The target is a bacterial protein with an EfeO-type cupredoxin-like domain. Its binding site spans strands and neighbouring loops, where several glutamates lie beside a small hydrophobic patch.

Target sequence: MFKLLVPLLFIALQAHAADNEIQLVIRDHRFSPAEVRVPAGQKIKLQIHNQDATPEEFESHELNREKVIPGGAKATIYIGPLKAGRYPFFGEFNEKTARGVVIAE

Starting minibinder, 94 residues: GPKALIREYSREAVAATGGRYEGLLRRLFQAIYELVDDDDPEPDPAYSIPNQVESVYLSVMAFFELNPNASFAAVDAFLRRKLAGFQRYLRARQ

Predicted starting complex, target first:
């Protein structure tokens, strides 16, 4: 009984946190994950860790966000609430590889 | 206010590059200076004018970290993109 309650509560908490708080990593001049799914209509916290030694940027015209993350640093960006849709983003210093999209649904 | 901060970042950017790109850097920060007022109605500090000016400054510093001997043409193109981005930010706030 006690074990069954703990797993169920743990699953529910992880699902809620994953919906509203997103981890992004920059490594090898690429965002991971490159496709970020978020619930529409909610404020979202993006936590970005630049694991490269060189500076990079999270930039999106559609999200109206532009933030430089120094090499090795972390940054937090808040987005939304978003209407359902696709919101491309990129790193200005490595546009060919550092790309992604936020999908609100 | 934001105007005083913009002047400070202009001086810091020029000093950080040894005066090599002074005209181009001063042109960027002067253009931003002319677009803003010291009154900022934005209640969220993360999207305030001072925060966005800092983002431009940090982007300029990152550019020169990656391109320490960039051509004047490359610097001019980069700084024009930064100004265009700042203008989009101001329009989006309306």
């Amino acid at each position: 009984m006690f074990k069954l309650l703990v797993p169920l509560l743990f699953i529910a908490l992880q699902a809620h946190a994953a919906d509203n708080e997103i981890q992004l990593v920059i490594r090898d001049h690429r965002f991971s994950p490159a496709e970020v799914r978020v619930p529409a209509g909610q404020k979202i916290k993006l936590q970005i860790h630049n694991q490269d030694a060189t500076p990079e940027e999270f930039e999106s015209h559609e999200l109206n966000r532009e933030k430089v993350i120094p090499g090795g640093a972390k940054a937090t960006i808040y987005i939304g609430p978003l209407k359902a849709g696709r919101y491309p983003f990129f790193g200005e210093f490595n546009e060919k590889t550092a790309r992604g999209v936020v999908i609100a649904e | 206010g934001p105007k005083a901060l913009i002047r400070e970042y202009s001086r810091e950017a020029v000093a950080a590059t040894g005066g090599r790109y002074e005209g181009l850097l001063r042109r960027l920060f002067q253009a931003i200076y002319e677009l803003v007022d010291d009154d900022d109605p934005e209640p969220d500090p993360a999207y305030s004018i001072p925060n966005q000016v800092e983002s431009v400054y940090l982007s300029v510093m990152a550019f020169f970290e990656l391109n320490p001997n960039a051509s004047f043409a490359a610097v001019d193109a980069f700084l024009r993109r930064k100004l265009a981005g700042f203008q989009r930010y101001l329009r989006a706030r309306q």

All structures and changes in binding described here are predicted, not measured. Each variant is built from and compared with the reference, the best design so far, which is initially the starting binder.

## A62L and L66R

On binder helix 3, A62 and L66 both rest against target P55 and F93, and L66 also touches target T54. Does A62L with L66R hurt predicted binding?

Yes, it suffers badly. The model cannot place the binder reliably. Crowding and a charge on a hydrophobic patch are both plausible causes, but the pair does not separate them.

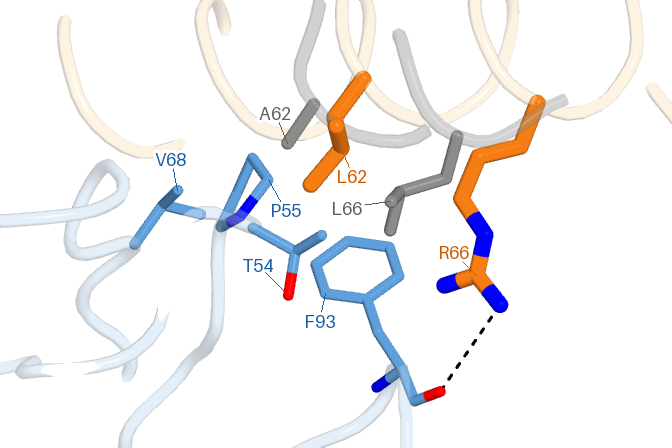
A62L and L66R near target T54, P55, V68 and F93, with old side chains gray, new ones orange and target residues blue. Dashes in these pictures mark polar contacts in a single prediction; the text counts only contacts that most of the models share.

## L66F

Binder L66 covers target T54, P55 and F93. Is the aromatic swap L66F a help, a hindrance or neither?

A predicted hindrance. No dependable complex emerges, which suggests that shape matters here as well as hydrophobicity.

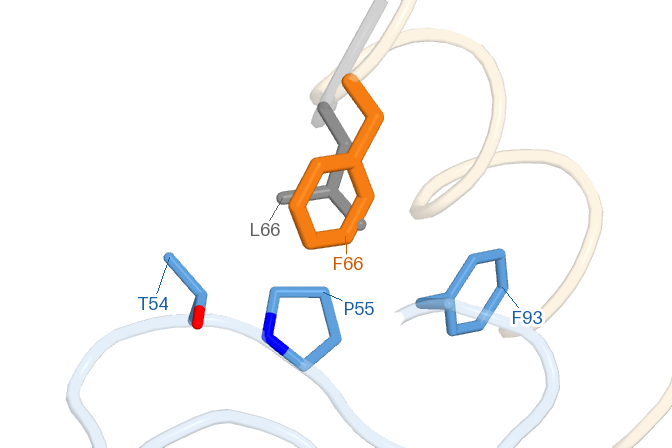
L66F beside target T54, P55 and F93.

## Y47Q and K82H

Binder loop residue Y47 lies against target R65, hydrogen bonding to it and to the backbone of target Y78. K82, on binder helix 4, forms salt bridges with target E57, E66 and E92. What is the expected outcome of Y47Q with K82H?

Probably much weaker binding. The binder's placement becomes uncertain. Histidine, shorter and mostly uncharged, may serve the glutamates poorly, though either swap could be responsible.

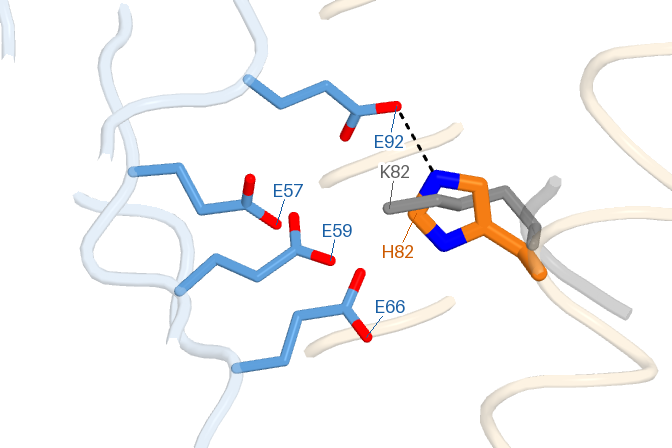
K82H among target E57, E59, E66 and E92.

## Y47Q

Y47Q alone replaces the binder tyrosine that touches target R65 and Y78. Does it hurt?

No, it is predicted to be essentially neutral, and the reference stays. Glutamine keeps the contacts with target R65 but loses the bond to target Y78. That bond seems dispensable, which points to K82H as the likely trouble in the previous pair.

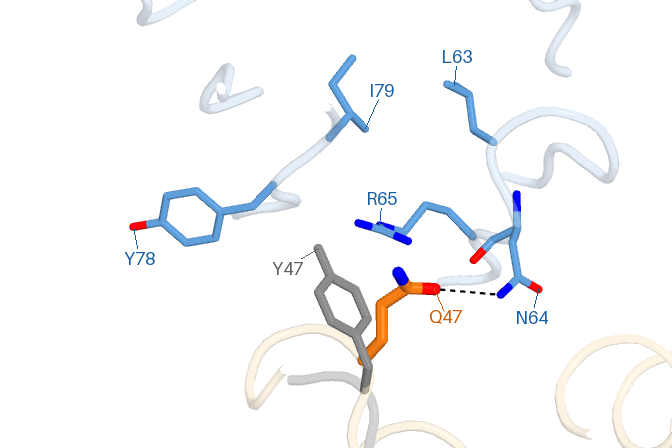
Y47Q near target L63, N64, R65, Y78 and I79.

## F78D

F78, on binder helix 4, leans on target E92. What is your verdict on F78D: help, hindrance or neither?

A hindrance to predicted binding. The model settles on no clear arrangement. Aspartate probably gives up the ring's packing while bringing a negative charge close to a glutamate.

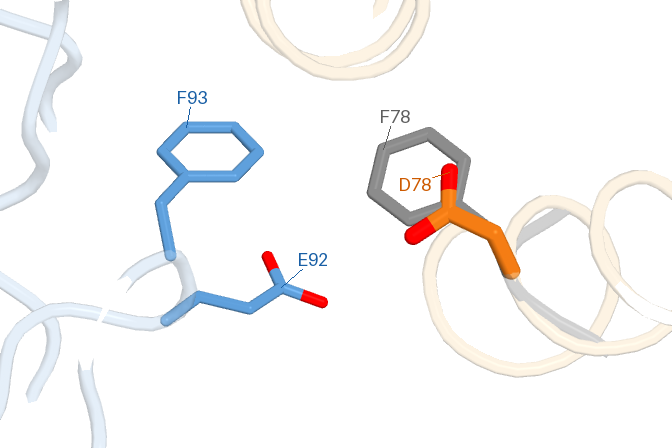
F78D laid onto the reference's pose, with target E92 and F93.

## A62R

The methyl group of binder A62 meets target P55 and F93. What should we expect from A62R?

Probably greatly diminished binding. There is no trustworthy complex to inspect, but a long, charged side chain seems ill suited to this close hydrophobic contact.

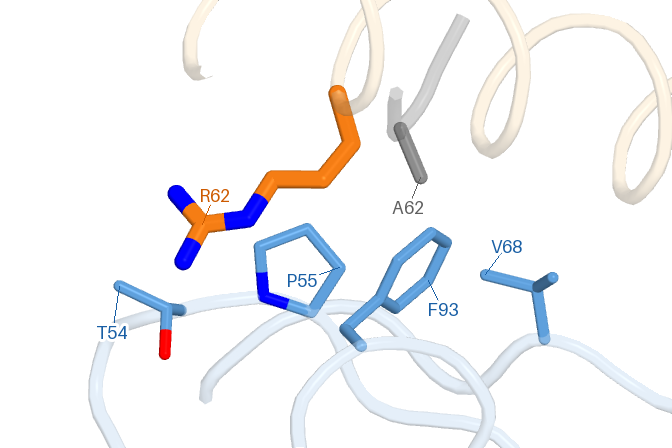
A62R with target T54, P55, V68 and F93.

## S59F

S59, on binder helix 3, only grazes target E57, E66, V68, E92 and F93. Does S59F harm binding?

Yes, predicted binding suffers severely. The binder no longer docks convincingly. Light contact with surrounding residues may mean a confined space, with no room for a ring.

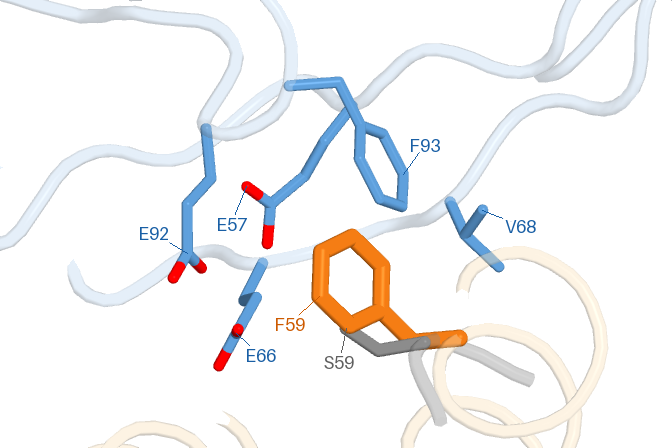
S59F among target E57, E66, V68, E92 and F93.

## L66P

L66P replaces the binder's helical leucine over target T54, P55 and F93. Help, hindrance or neither?

A large predicted hindrance. The binding geometry is left unresolved. Proline lacks the backbone NH that a helix uses for hydrogen bonding, so it may distort helix 3 as well as remove packing.

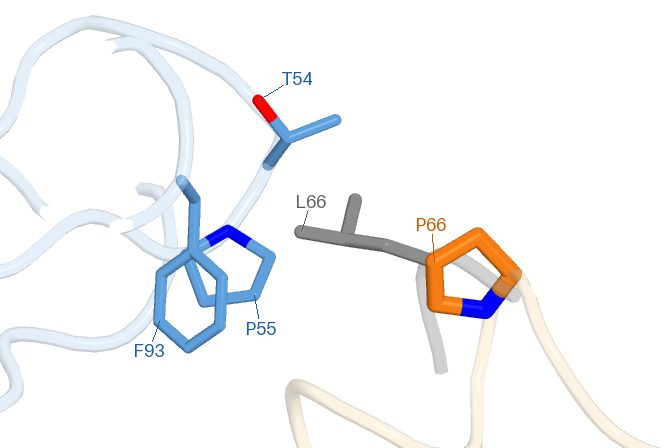
L66P beside target T54, P55 and F93.

## Q52R

Q52, on binder helix 3, makes no lasting contact with the target. What is the expected outcome of Q52R?

Probably much stronger binding, and this variant becomes the reference. Arginine lies against target E66 and forms a salt bridge with it. Its reach and charge apparently put an idle position to work.

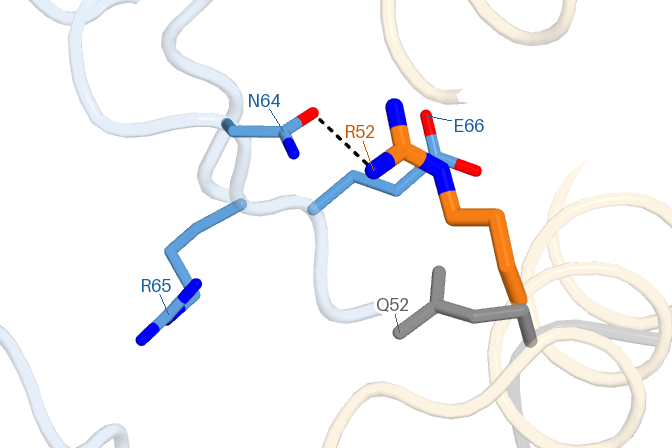
Q52R near target N64, R65 and E66.

## R52L

Binder R52 now pairs with target E66. Does R52L hurt?

Yes, predicted binding falls sharply. Leucine has no stable hold on the target, probably because it is short and uncharged. Contacts also shift elsewhere: binder Y89 gains packing against target E66, for example, while binder S59 loses the hydrogen bond to target E57 that it makes in the reference.

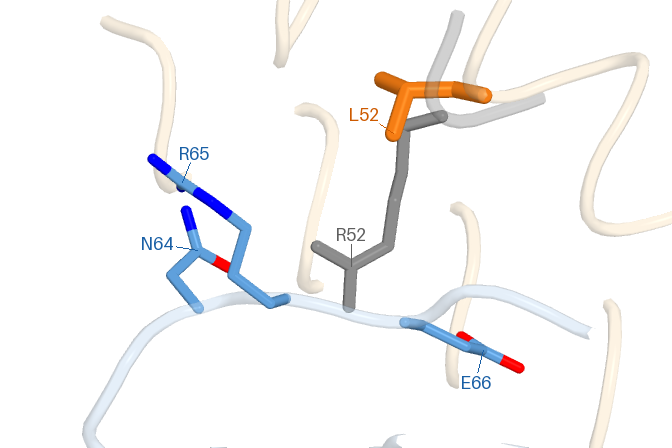
R52L near target N64, R65 and E66.

## A62M

A62M puts a flexible hydrophobic chain where binder A62 meets target P55 and F93. Would you call it a help, a hindrance or neither?

A major hindrance in the prediction. Methionine touches target P55, V68 and F93, but binder R52 and F63 lose their packing and binder S59 its hydrogen bond. The extra bulk likely props the helix away from the target.

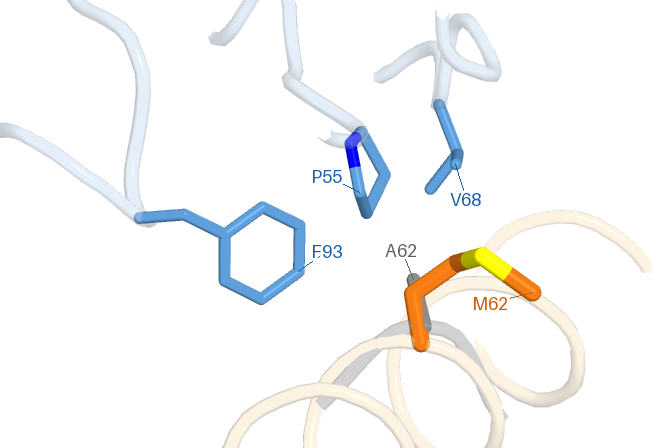
A62M against target P55, V68 and F93.

## S59W and A62E

Binder S59 hydrogen bonds to target E57, while binder A62 sits on target P55 and F93. What do you expect from S59W with A62E?

Probably far weaker binding. No reliable bound structure results. Both swaps enlarge small residues at the interface, so crowding is plausible, though the share of each is unknown.

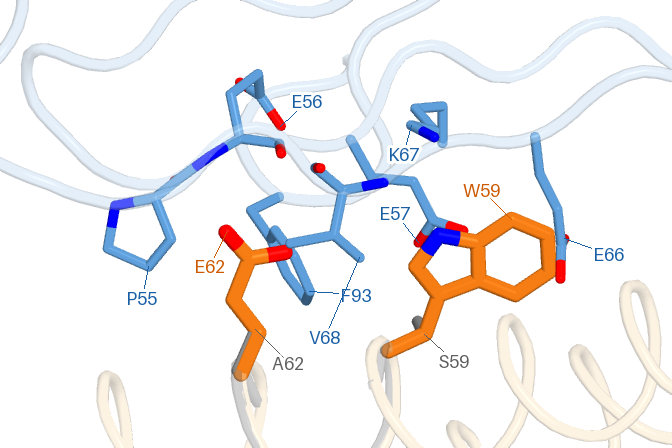
S59W and A62E laid onto the reference's pose, with target P55, E56, E57, E66, K67, V68 and F93.

## F78T

In this reference, binder F78 touches both target E92 and F93. Does F78T cost anything?

Yes, predicted binding suffers. Threonine keeps no consistent target contact, and binder F63 also comes off target F93. Since an uncharged replacement loses ground just as aspartate does, the ring's packing probably matters in itself.

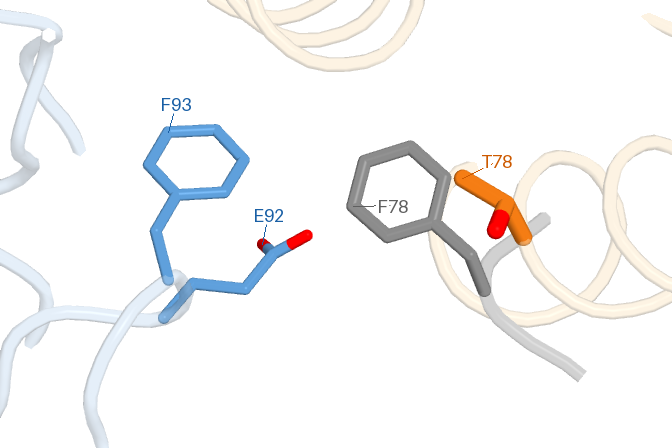
F78T beside target E92 and F93.

## A62E

A62E alone places an acid where binder A62 contacts target P55 and F93. Your verdict: help, hindrance or neither?

A severe predicted hindrance, even without S59W. The model finds no convincing fit. With arginine, methionine and glutamate all faring badly, size is the likeliest shared problem.

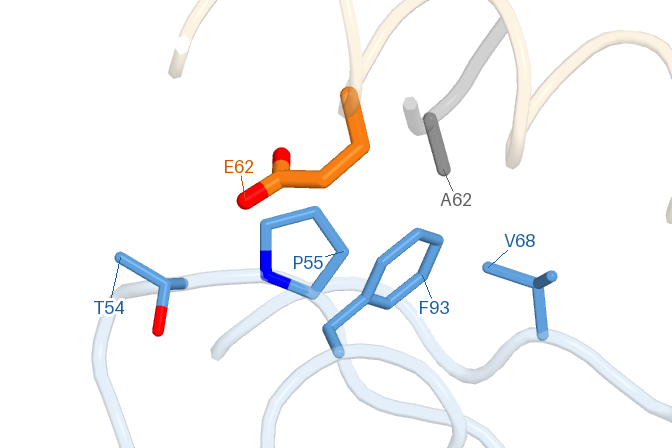
A62E with target T54, P55, V68 and F93.

## S59A

S59A removes the binder hydroxyl that bonds to target E57. What is the expected effect?

Probably diminished binding. Alanine only brushes target E57, E66, V68 and F93, and binder F63 loses its contact with target F93. Being small seems insufficient here, as the hydrogen bond likely contributes too.

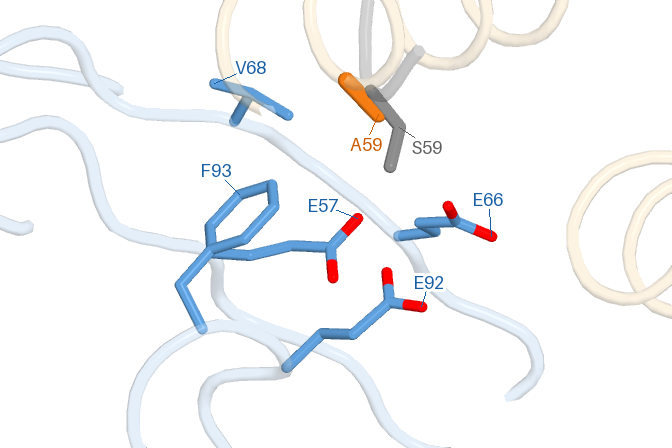
S59A among target E57, E66, V68, E92 and F93.

## K82H and R88F

On binder helix 4, K82 now forms salt bridges with target E57, E59 and E66, and R88 rests on target H61. Does K82H with R88F hurt?

Yes, modelled binding weakens. Phenylalanine still touches target H61, while histidine trades the salt bridges for hydrogen bonds to target E66 and E92. Lost charge is a reasonable explanation, but neither swap is tested alone.

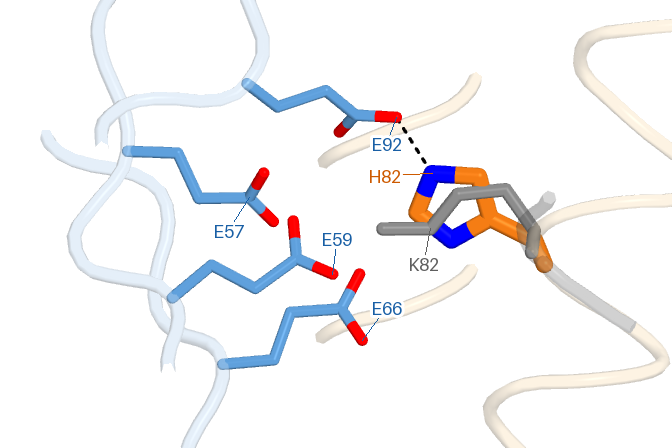
K82H among target E57, E59, E66 and E92.

## R52F and R81K

Binder R52 packs against and pairs with target E66, and R81, on binder helix 4, forms a salt bridge with target E92. Is R52F with R81K a help, a hindrance or neither?

A predicted help, and both swaps enter the reference. Phenylalanine keeps the packing against target E66 without the charge, perhaps offering a broader surface than leucine can. Lysine pairs with target E95 as well as E92, and binder D44 gains a salt bridge to target R65. Neither swap can take the credit alone.

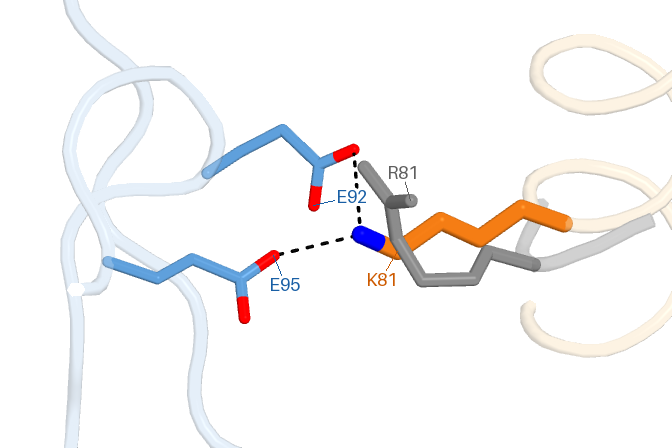
R81K beside target E92 and E95.

## L58E

L58, on binder helix 3, lies against target V68. What is the expected outcome of L58E?

Probably improved binding, so the swap is kept. Glutamate still touches target V68 and adds a salt bridge to target K67. Its carbon stem seems to preserve the packing while its tip finds a positive partner in a largely acidic site.

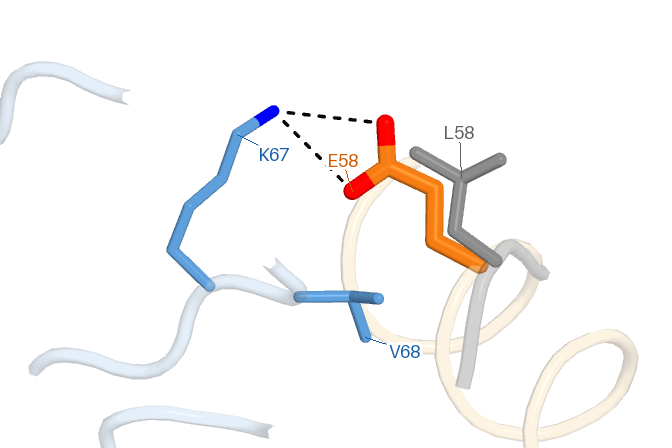
L58E beside target K67 and V68.

## What this target wants

The best design carries Q52F, L58E and R81K relative to the start, and is predicted to bind far better.

Final sequence: GPKALIREYSREAVAATGGRYEGLLRRLFQAIYELVDDDDPEPDPAYSIPNFVESVYESVMAFFELNPNASFAAVDAFLRKKLAGFQRYLRARQ

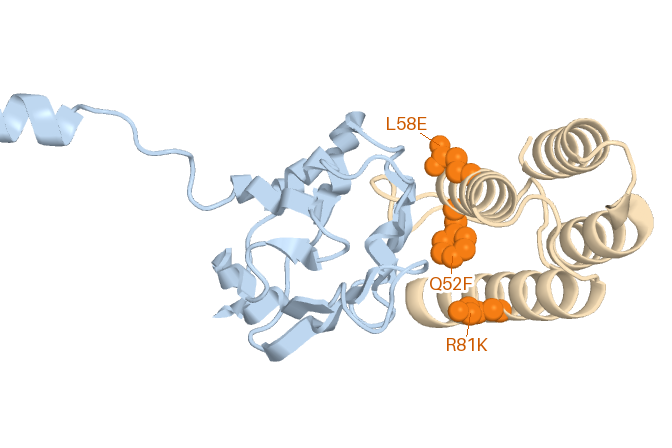
The whole final complex, with the target pale blue, the binder pale orange and side chains that differ from the start as orange spheres.

The predictions favor an interface carried by binder helices 3 and 4. Over the target's P55 and F93 patch, they prefer a small alanine at binder position 62 and leucine at 66, with the ring of binder F78 against target E92 and F93. Binder position 59 does best as serine, which is compact and can hydrogen bond to target E57.

Around that core, they favor locally matched charges: binder K82 among target E57, E59 and E66, binder K81 by target E92 and E95, and binder E58 by target K67. Binder position 52 benefits from a side chain that reaches target E66, either arginine or, alongside R81K, phenylalanine. Binder position 47 accepts tyrosine or glutamine.

On the binder, the predictions argue against added bulk at 59 or 62, losing the hydroxyl at 59, phenylalanine or proline at 66, small polar residues at 78, leucine at 52 and, less certainly, histidine at 82.